A histidine on an accessible β-strand sits at the centre of the site studied here on cobyrinic acid A,C-diamide synthase from Enterobacteriaceae. Aromatic side chains surround it, and basic residues line the margins.

The target sequence was: MAIYAECGGLMYLGSTLEDSGGEIHQMANIIPGHSKMGKRLTRFGYCEAQAMQPTLLAVPGEIVRGHEFHYSDFIPETPAVMACRKVRDGRVLQEWAGGWQTGNTFASYLHVHFAQRPEMLQHWLAAARRVL

The starting minibinder, of 77 residues, was: MIEEIRELLKKIRVEPYPVQADVDEEGQLTASIDYDGIPFPVAANVEDKGSPEEAVEELRLELEDTRNQFLREEAAQ

A model of the two together, with the target as the first chain:
């Protein structure tokens, strides 16, 4: 089964979530890592994510475009599979690592604009069919 | 200062999409572009920019980045 999750879905698939009151909740523990809710936005707006290895939506080198808007931080226990960046007028304004994958499960904070690259949906469907 | 920021926020226009913007008690500016009924939020913080005017300008630039991406995607269809 191929699973794609964004933002809140990443926090659900993680190991733990610390809420705004400091209480720690056990989560699905599929993508190893720990989420903590903050009080202000940590990353937001249009951004680009470049695959550094094969992923559910993209082959290495391909760029996935989308939008982030979250009040949480995810502290991963495995390396990210995407190099993320904020680019404006040809300048890289910010860079970070994002997107985490275990088997056929991919999750990130990125809200993906699927219309940009129809083949992203085809990659996802192909991954789902490979699980027999 | 909050009222001054709200007056600046009221002037933001990012055609062709509807935009809403506000500021919270801690000085974080938020806005969203409504695309096909779905809000796409952006933010800026006065603390990060050194002045309210600079934070409002950054918010506008974030909205423009988002608007420009929607236009590119529509043109590619």
């Amino acid at each position: 089964m191929a699973i794609y999750a964004e933002c809140g879905g990443l926090m659900y698939l993680g190991s733990t979530l610390e809420d705004s009151g400091g209480e720690i909740h056990q989560m699905a523990n599929i993508i190893p890592g720990h989420s903590k809710m903050g009080k202000r936005l940590t990353r937001f707006g249009y951004c680009e994510a470049q695959a550094m290895q094969p992923t559910l939506l993209a082959v290495p080198g391909e760029i996935v475009r989308g939008h982030e808007f979250h009040y949480s931080d995810f502290i991963p226990e495995t390396p990210a599979v995407m190099a993320c960046r904020k680019v404006r007028d040809g300048r890289v304004l910010q860079e970070w690592a994002g997107g985490w994958q275990t088997g056929n499960t991919f999750a990130s904070y990125l809200h993906v604009h699927f219309a940009q690259r129809p083949e992203m949906l085809q990659h996802w469907l192909a991954a789902a069919r490979r699980v027999l | 200062m909050i009222e001054e920021i709200r007056e600046l926020l009221k002037k933001i226009r990012v055609e062709p999409y509807p935009v809403q913007a506000d500021v919270d008690e801690e000085g974080q500016l938020t806005a969203s572009i409504d695309y096909d009924g779905i809000p796409f939020p952006v933010a800026a913080n006065v603390e990060d920019k050194g002045s309210p005017e600079e934070a409002v300008e950054e918010l506008r630039l974030e909205l423009e980045d988002t608007r420009n991406q929607f236009l590119r995607e529509e043109a590619a269809q």

All structures and binding effects described here were computed, and none was checked by experiment.

Initially, the binder's third strand lay against the target, with Pro41 making a backbone hydrogen bond to that central histidine, His67. On the binder's second helix, Glu58, Glu62 and Asp65 formed salt bridges with target Arg88, the latter two also reaching target Lys86. Each variant introduced swaps into the current lead, the best binder up to that point.

## Variant 1: positions 40 and 65

F40Y with D65R was predicted to be very harmful. Binder Phe40 had rested against target His67 and His113, but the variant could not be placed reliably. Arginine in place of binder Asp65 plausibly turned attraction to target Lys86 and Arg88 into repulsion, although the swaps were not separated.

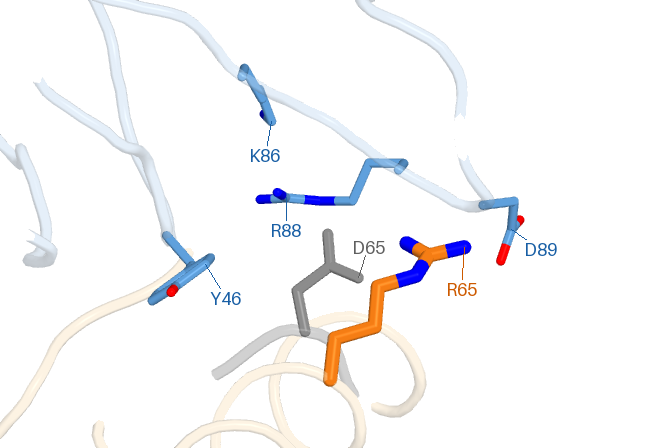
D65R is shown with the old side chain gray, the new one orange, and target Tyr46, Lys86, Arg88 and Asp89 blue. These views use one predicted model apiece and draw its polar contacts as dashes; the discussion ignores those that don't recur across predictions.

## Variant 2: positions 69 and 73

Q69W and L73's introduction by E73L raised predicted affinity, and this variant became the current lead. Binder Gln69 and Glu73 had hydrogen-bonded to target Tyr46 and His113, respectively. The tryptophan now covered target Tyr46, Arg65 and Gln116, while the leucine met His113 and Gln116. Burying more surface apparently outweighed the lost hydrogen bonds.

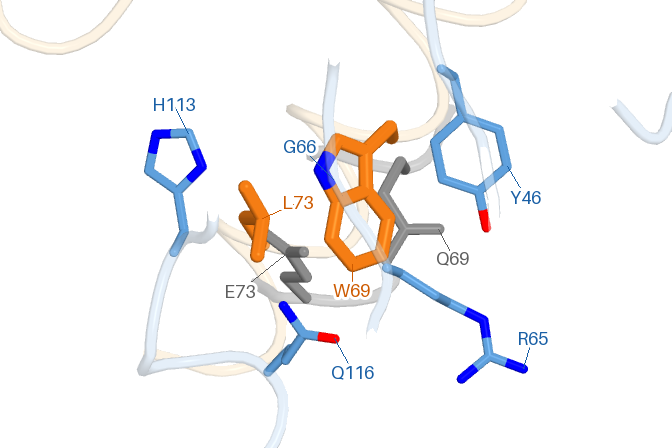
Q69W and E73L face target Tyr46, Arg65, His113 and Gln116.

## Variant 3: positions 43 and 44

Computed binding went down with A43G and A44S. The methyl group of binder Ala43 had sat against target Leu41 and Phe44, which glycine only grazed; position 44 remained marginal. Lost packing may have mattered in this setting, as may the serine's effect on the strand.

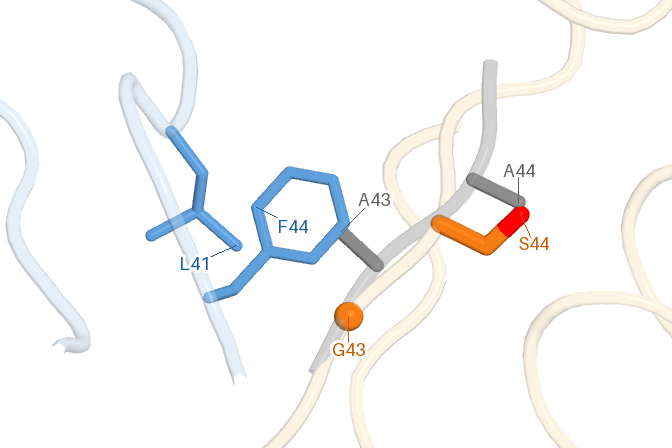
A43G and A44S lie beside target Leu41 and Phe44.

## Variant 4: positions 26, 35 and 40

The predicted effect of E26D, Y35A and F40V was negative. Truncating binder Tyr35 removed its contact with target His113. Binder Phe40 had reached target His67, Phe69, His111 and His113, whereas valine retained only His67. With position 26 peripheral, the missing rings were the likelier cause.

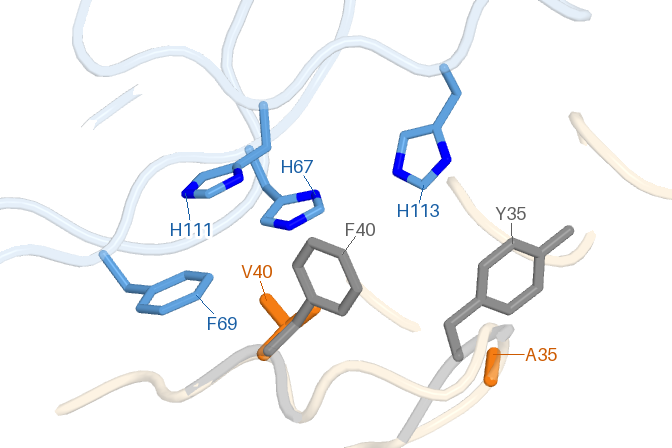
F40V and Y35A appear with target His67, Phe69, His111 and His113.

## Variant 5: positions 26, 45 and 72

E26D, N45F and R72D were predicted to be helpful, and all were carried forward. Binder Phe45 exchanged asparagine's hydrogen bond to target Arg40 for packing across Arg40, Leu41 and Phe44. Binder Asp72 replaced a like-charge encounter with target Arg65 by a salt bridge. Either change could explain the gain; binder Asp26 made no lasting contact.

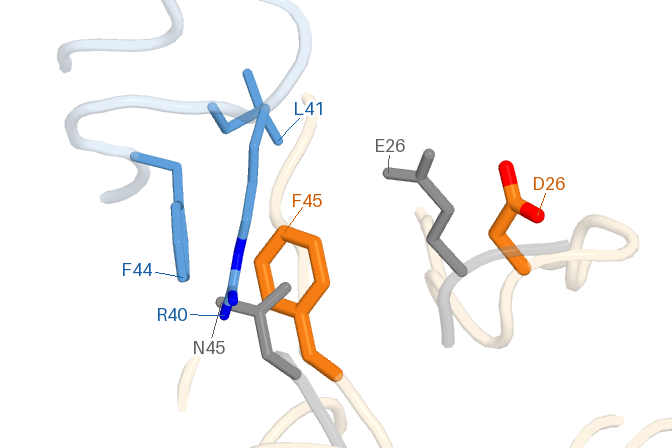
N45F and E26D are drawn with target Arg40, Leu41 and Phe44.

## Variant 6: positions 40, 69 and 72

With F40Y, W69Q and D72K, predicted affinity was much lower. Binder Gln69 regained its hydrogen bond to target Tyr46 but lacked tryptophan's reach to Gly66 and His67, and lysine forfeited the salt bridge to target Arg65. Binder Tyr40 still met target His67, pointing suspicion at the helix swaps.

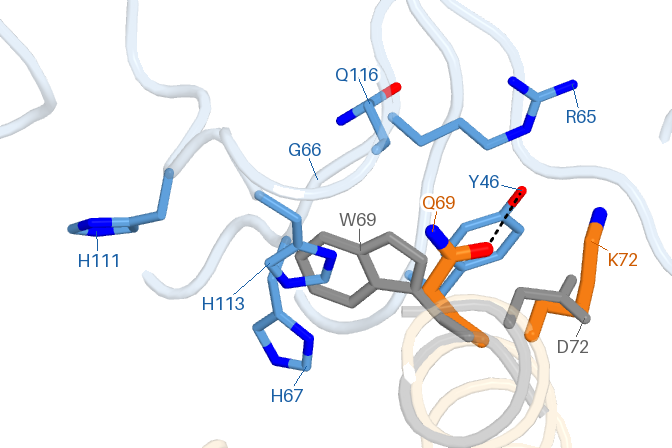
W69Q and D72K sit opposite target Tyr46, Arg65, Gly66 and His67.

## Variant 7: positions 42 and 58

V42F and E58D lowered computed binding. Binder Phe42 pressed on target Gly45 and His67, which valine had only brushed, but the shorter Asp58 paired with target Arg43 instead of Arg88. Binder Phe45 also left target Leu41, so the added bulk may have shifted neighbouring contacts.

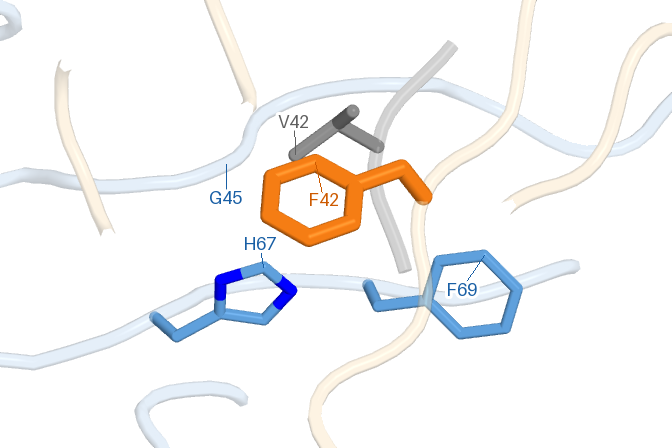
V42F is shown near target Gly45, His67 and Phe69.

## Variant 8: positions 40, 73 and 76

F40L, L73M and A76Y had a strongly negative predicted effect. Binder Leu40 and Met73 kept their predecessors' partners, and Tyr76 gained target Gln116, so the local contacts did not explain the result. Farther away, binder Gln28 lost its hydrogen bond to target Tyr71.

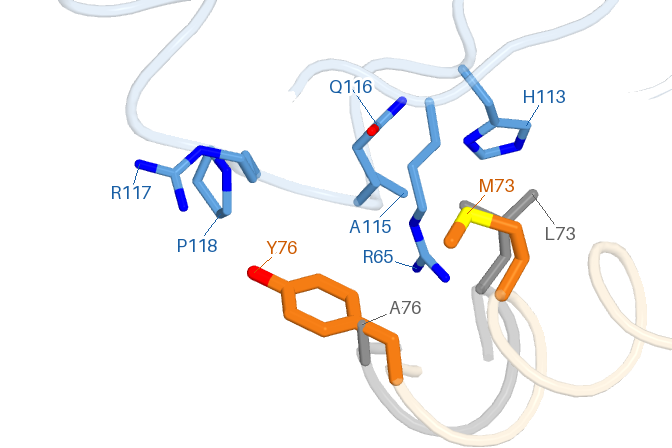
L73M and A76Y appear with target His113, Ala115 and Gln116.

## Variant 9: positions 45 and 69

Computed binding fell steeply with F45R and W69L. Binder Arg45 put a positive charge beside target Arg40 where a ring had packed, and Leu69 fell short of target His67. The backbone hydrogen bond from binder Pro41 also disappeared, suggesting that the strand pairing had loosened.

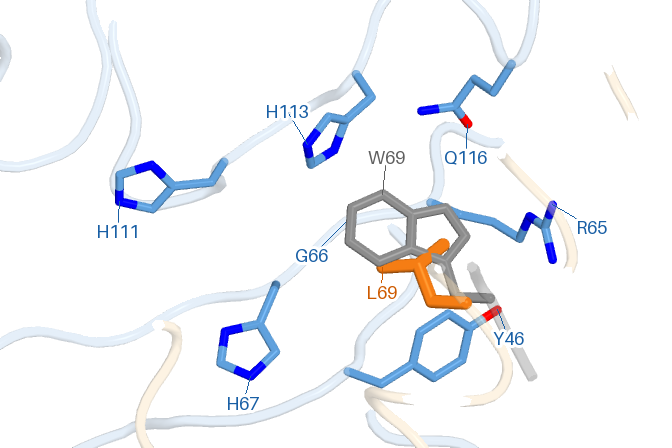
W69L faces target Tyr46, Arg65, Gly66 and His67.

## Variant 10: positions 38, 69 and 72

I38E, W69Q and D72K were predicted to do substantial harm. Binder position 38 had no stable contact before or after. Gln69 retained only target Tyr46, and Lys72 abandoned target Arg65. The resemblance to variant 6 strengthened the case against this shared pair of swaps.

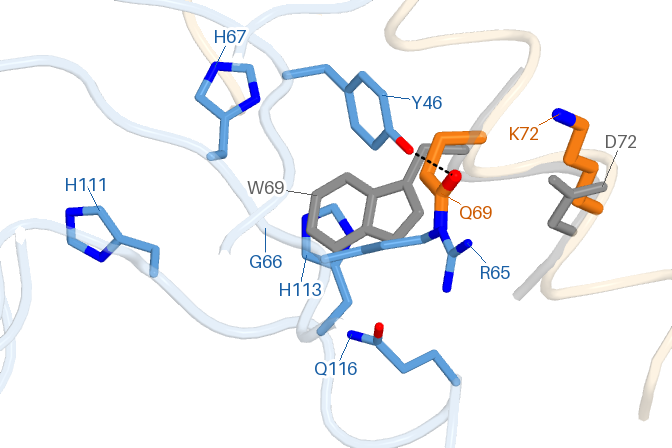
W69Q and D72K are drawn against target Tyr46, Arg65 and His67.

## Variant 11: positions 62, 65 and 73

E62W, D65L and L73H gave far lower predicted affinity. No dependable binding geometry emerged, so the new contacts were unknown. Removing binder Glu62 and Asp65 presumably deprived target Lys86 and Arg88 of countercharges, while histidine made a nonpolar contact position more polar.

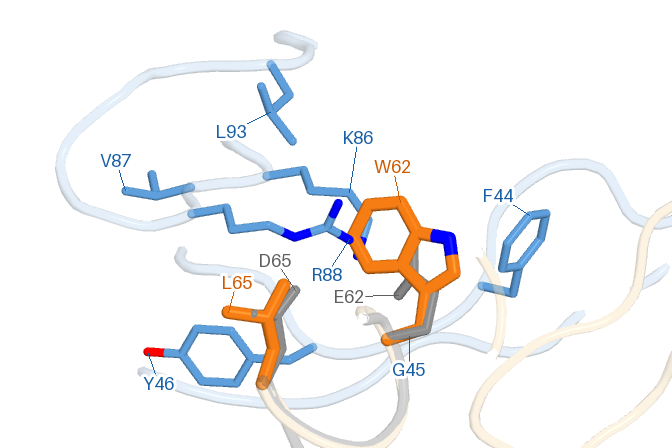
E62W and D65L are overlaid on the earlier design's pose beside target Phe44, Tyr46, Lys86 and Arg88.

## Variant 12: positions 42 and 43

For V42P and A43V, the predicted effect was severely negative, and the binder's placement became uncertain. Binder Val42 had scarcely engaged the target, but proline lacks an amide hydrogen and could have disrupted the strand. Valine may also have crowded target Phe44, where binder Ala43 had fitted.

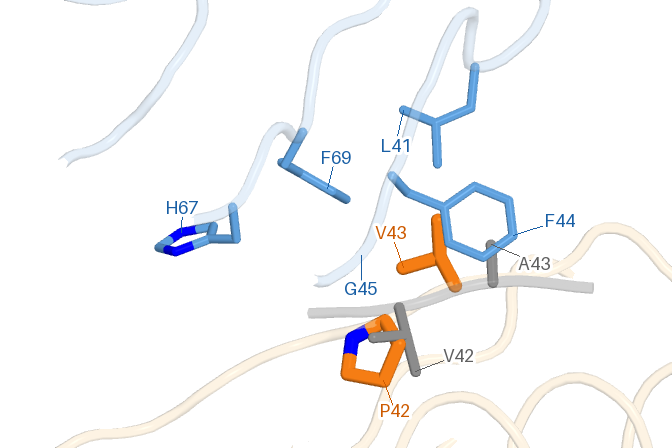
A43V and V42P appear with target Leu41, Phe44 and His67.

## Variant 13: positions 45, 61 and 62

F45L, L61T and E62V sharply reduced computed binding, leaving no trustworthy model of the complex. The swaps removed the ring against target Leu41 and Phe44, the leucine against Arg88, and an acid bridging Lys86 and Arg88. Their individual costs could not be distinguished.

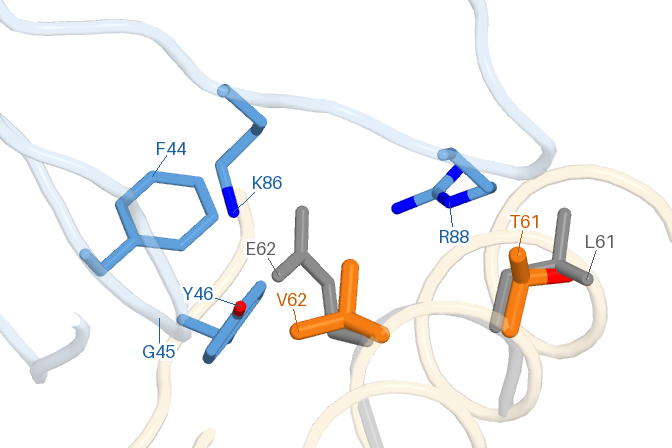
E62V and L61T are superimposed on the earlier design's pose near target Phe44, Lys86 and Arg88.

## Variant 14: positions 28, 47 and 72

Predicted affinity dropped markedly after Q28R, E47G and D72E. Binder Arg28 gave up glutamine's hydrogen bond to target Tyr71 for one to the Leu41 backbone, but approached target Arg40 just as the nearby binder Glu47 was removed. Since binder Glu72 preserved its salt bridge, repulsion at Arg40 seemed the likelier explanation.

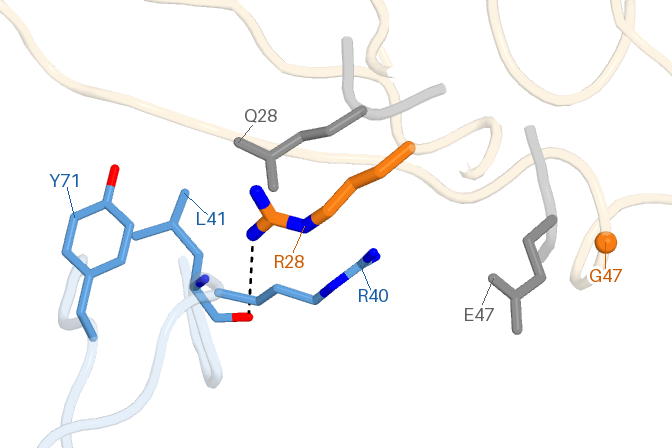
Q28R and E47G are shown with target Arg40, Leu41 and Tyr71.

## Variant 15: positions 40 and 58

F40R with E58Q was predicted to be highly harmful. Binder Arg40 still lay against target His67 and added a backbone hydrogen bond, but neutral Gln58 lost the salt bridge to target Arg88. Both swaps made the binder more positive, probably a poor match for this basic site.

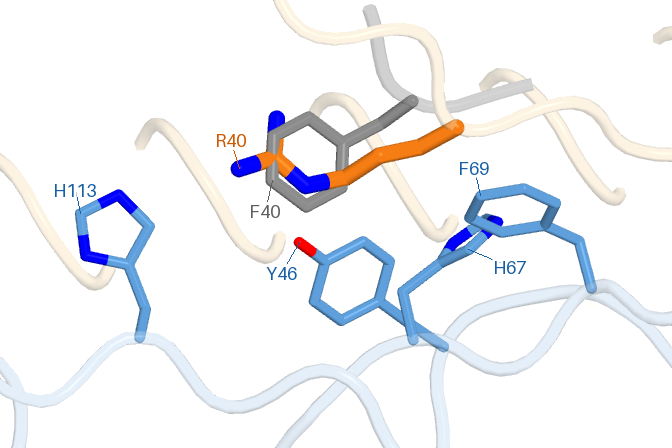
F40R appears among target Tyr46, His67, Phe69 and His113.

## Variant 16: positions 40, 41 and 43

Computed binding went up with F40Y, P41G and A43G, making this the current lead. Binder Tyr40 kept the packing against target His67, and Gly41 kept the backbone hydrogen bond, although both glycines shed side-chain contacts. New hydrogen bonds joined binder Thr66 to target His67 and binder Gln28 to the backbone of target Leu41. The slimmer strand may have settled differently; given variant 3, any benefit of A43G depended on context.

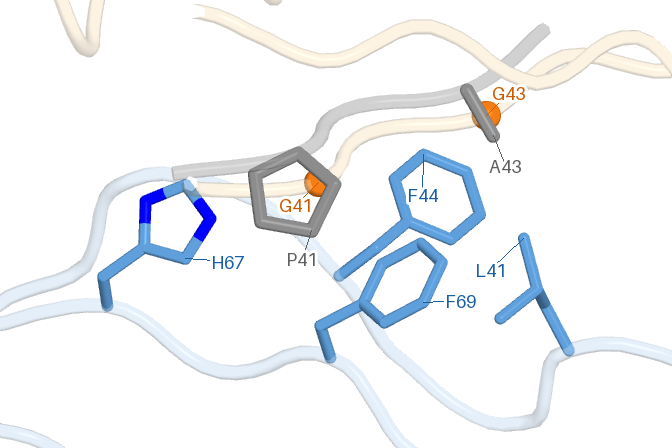
P41G and A43G lie along target Leu41, Phe44, His67 and Phe69.

## Variant 17: positions 40, 42 and 65

Y40L, V42M and D65P left predicted affinity far lower. Binder Leu40 and Met42 both touched target His67, but Pro65 could not maintain aspartate's salt bridge to target Arg88. A proline within the helix probably also disturbed its backbone hydrogen bonding.

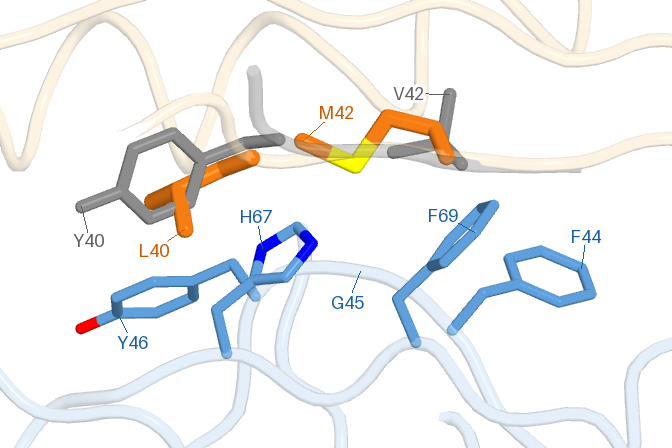
V42M and Y40L are drawn with target Gly45, His67 and Phe69.

## Variant 18: positions 40, 58 and 77

A large negative effect was predicted for Y40L, E58S and Q77E. Binder Leu40 stayed against target His67, whereas Ser58 lost target Arg88 and Glu77 lost target Ala115. As in variants 7 and 15, the decline accompanied removal of binder Glu58, though that change was never isolated.

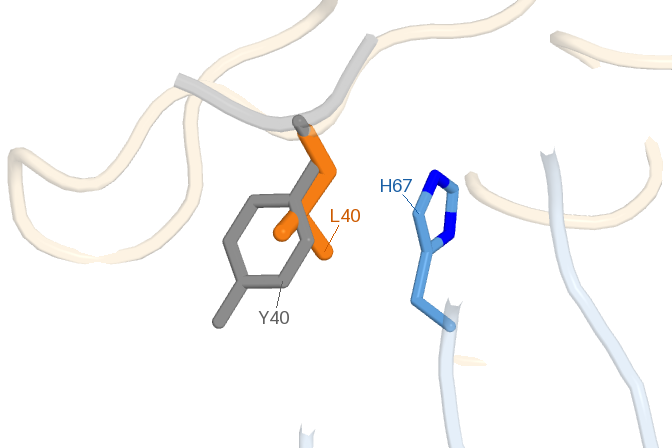
Y40L is shown beside target His67.

## Variant 19: positions 48, 61 and 66

D48S, L61S and T66V were predicted to be harmless but offered no clear gain, so the current lead was retained. Binder Asp48 and Leu61 had made only glancing contacts, and Ser61 now met target Arg88. Binder Val66 traded threonine's hydrogen bond with target His67 for packing against target Tyr46, perhaps an even exchange.

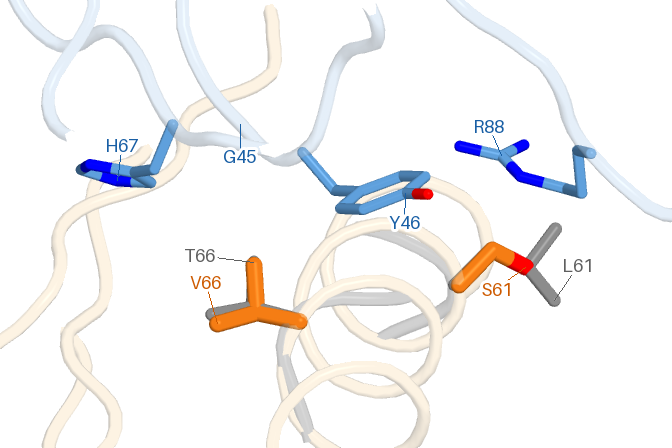
T66V and L61S appear with target Tyr46, His67 and Arg88.

## The resulting design

Variant 16 was the best overall, with much higher predicted affinity than the starting binder and a confidently modelled interface. It carried E26D, F40Y, P41G, A43G, N45F, Q69W, R72D and E73L.

Its sequence was: MIEEIRELLKKIRVEPYPVQADVDEDGQLTASIDYDGIPYGVGAFVEDKGSPEEAVEELRLELEDTRNWFLDLEAAQ

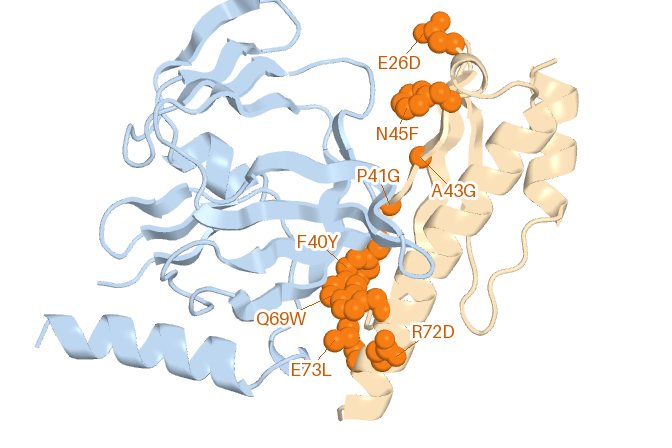
The final complex shows the target in pale blue and the binder in pale orange, with side chains that differ from the start as orange spheres.

Although swaps were always assessed in groups, the predictions favored a consistent arrangement. On the binder's third strand, this meant a backbone hydrogen bond from position 41 to target His67, an aromatic residue at 40, a small one at 43, and phenylalanine at 45 against target Arg40, Leu41 and Phe44. Binder Tyr35 added a ring against target His113. On the helix, they favored tryptophan at 69 over target Tyr46, leucine at 73 against target His113 and Gln116, acids at 58, 62 and 65 facing target Lys86 and Arg88, and aspartate at 72 facing target Arg65. They disfavored positive charges near the target's arginines, loss of the interface's aromatic rings, and proline at binder positions 42 or 65.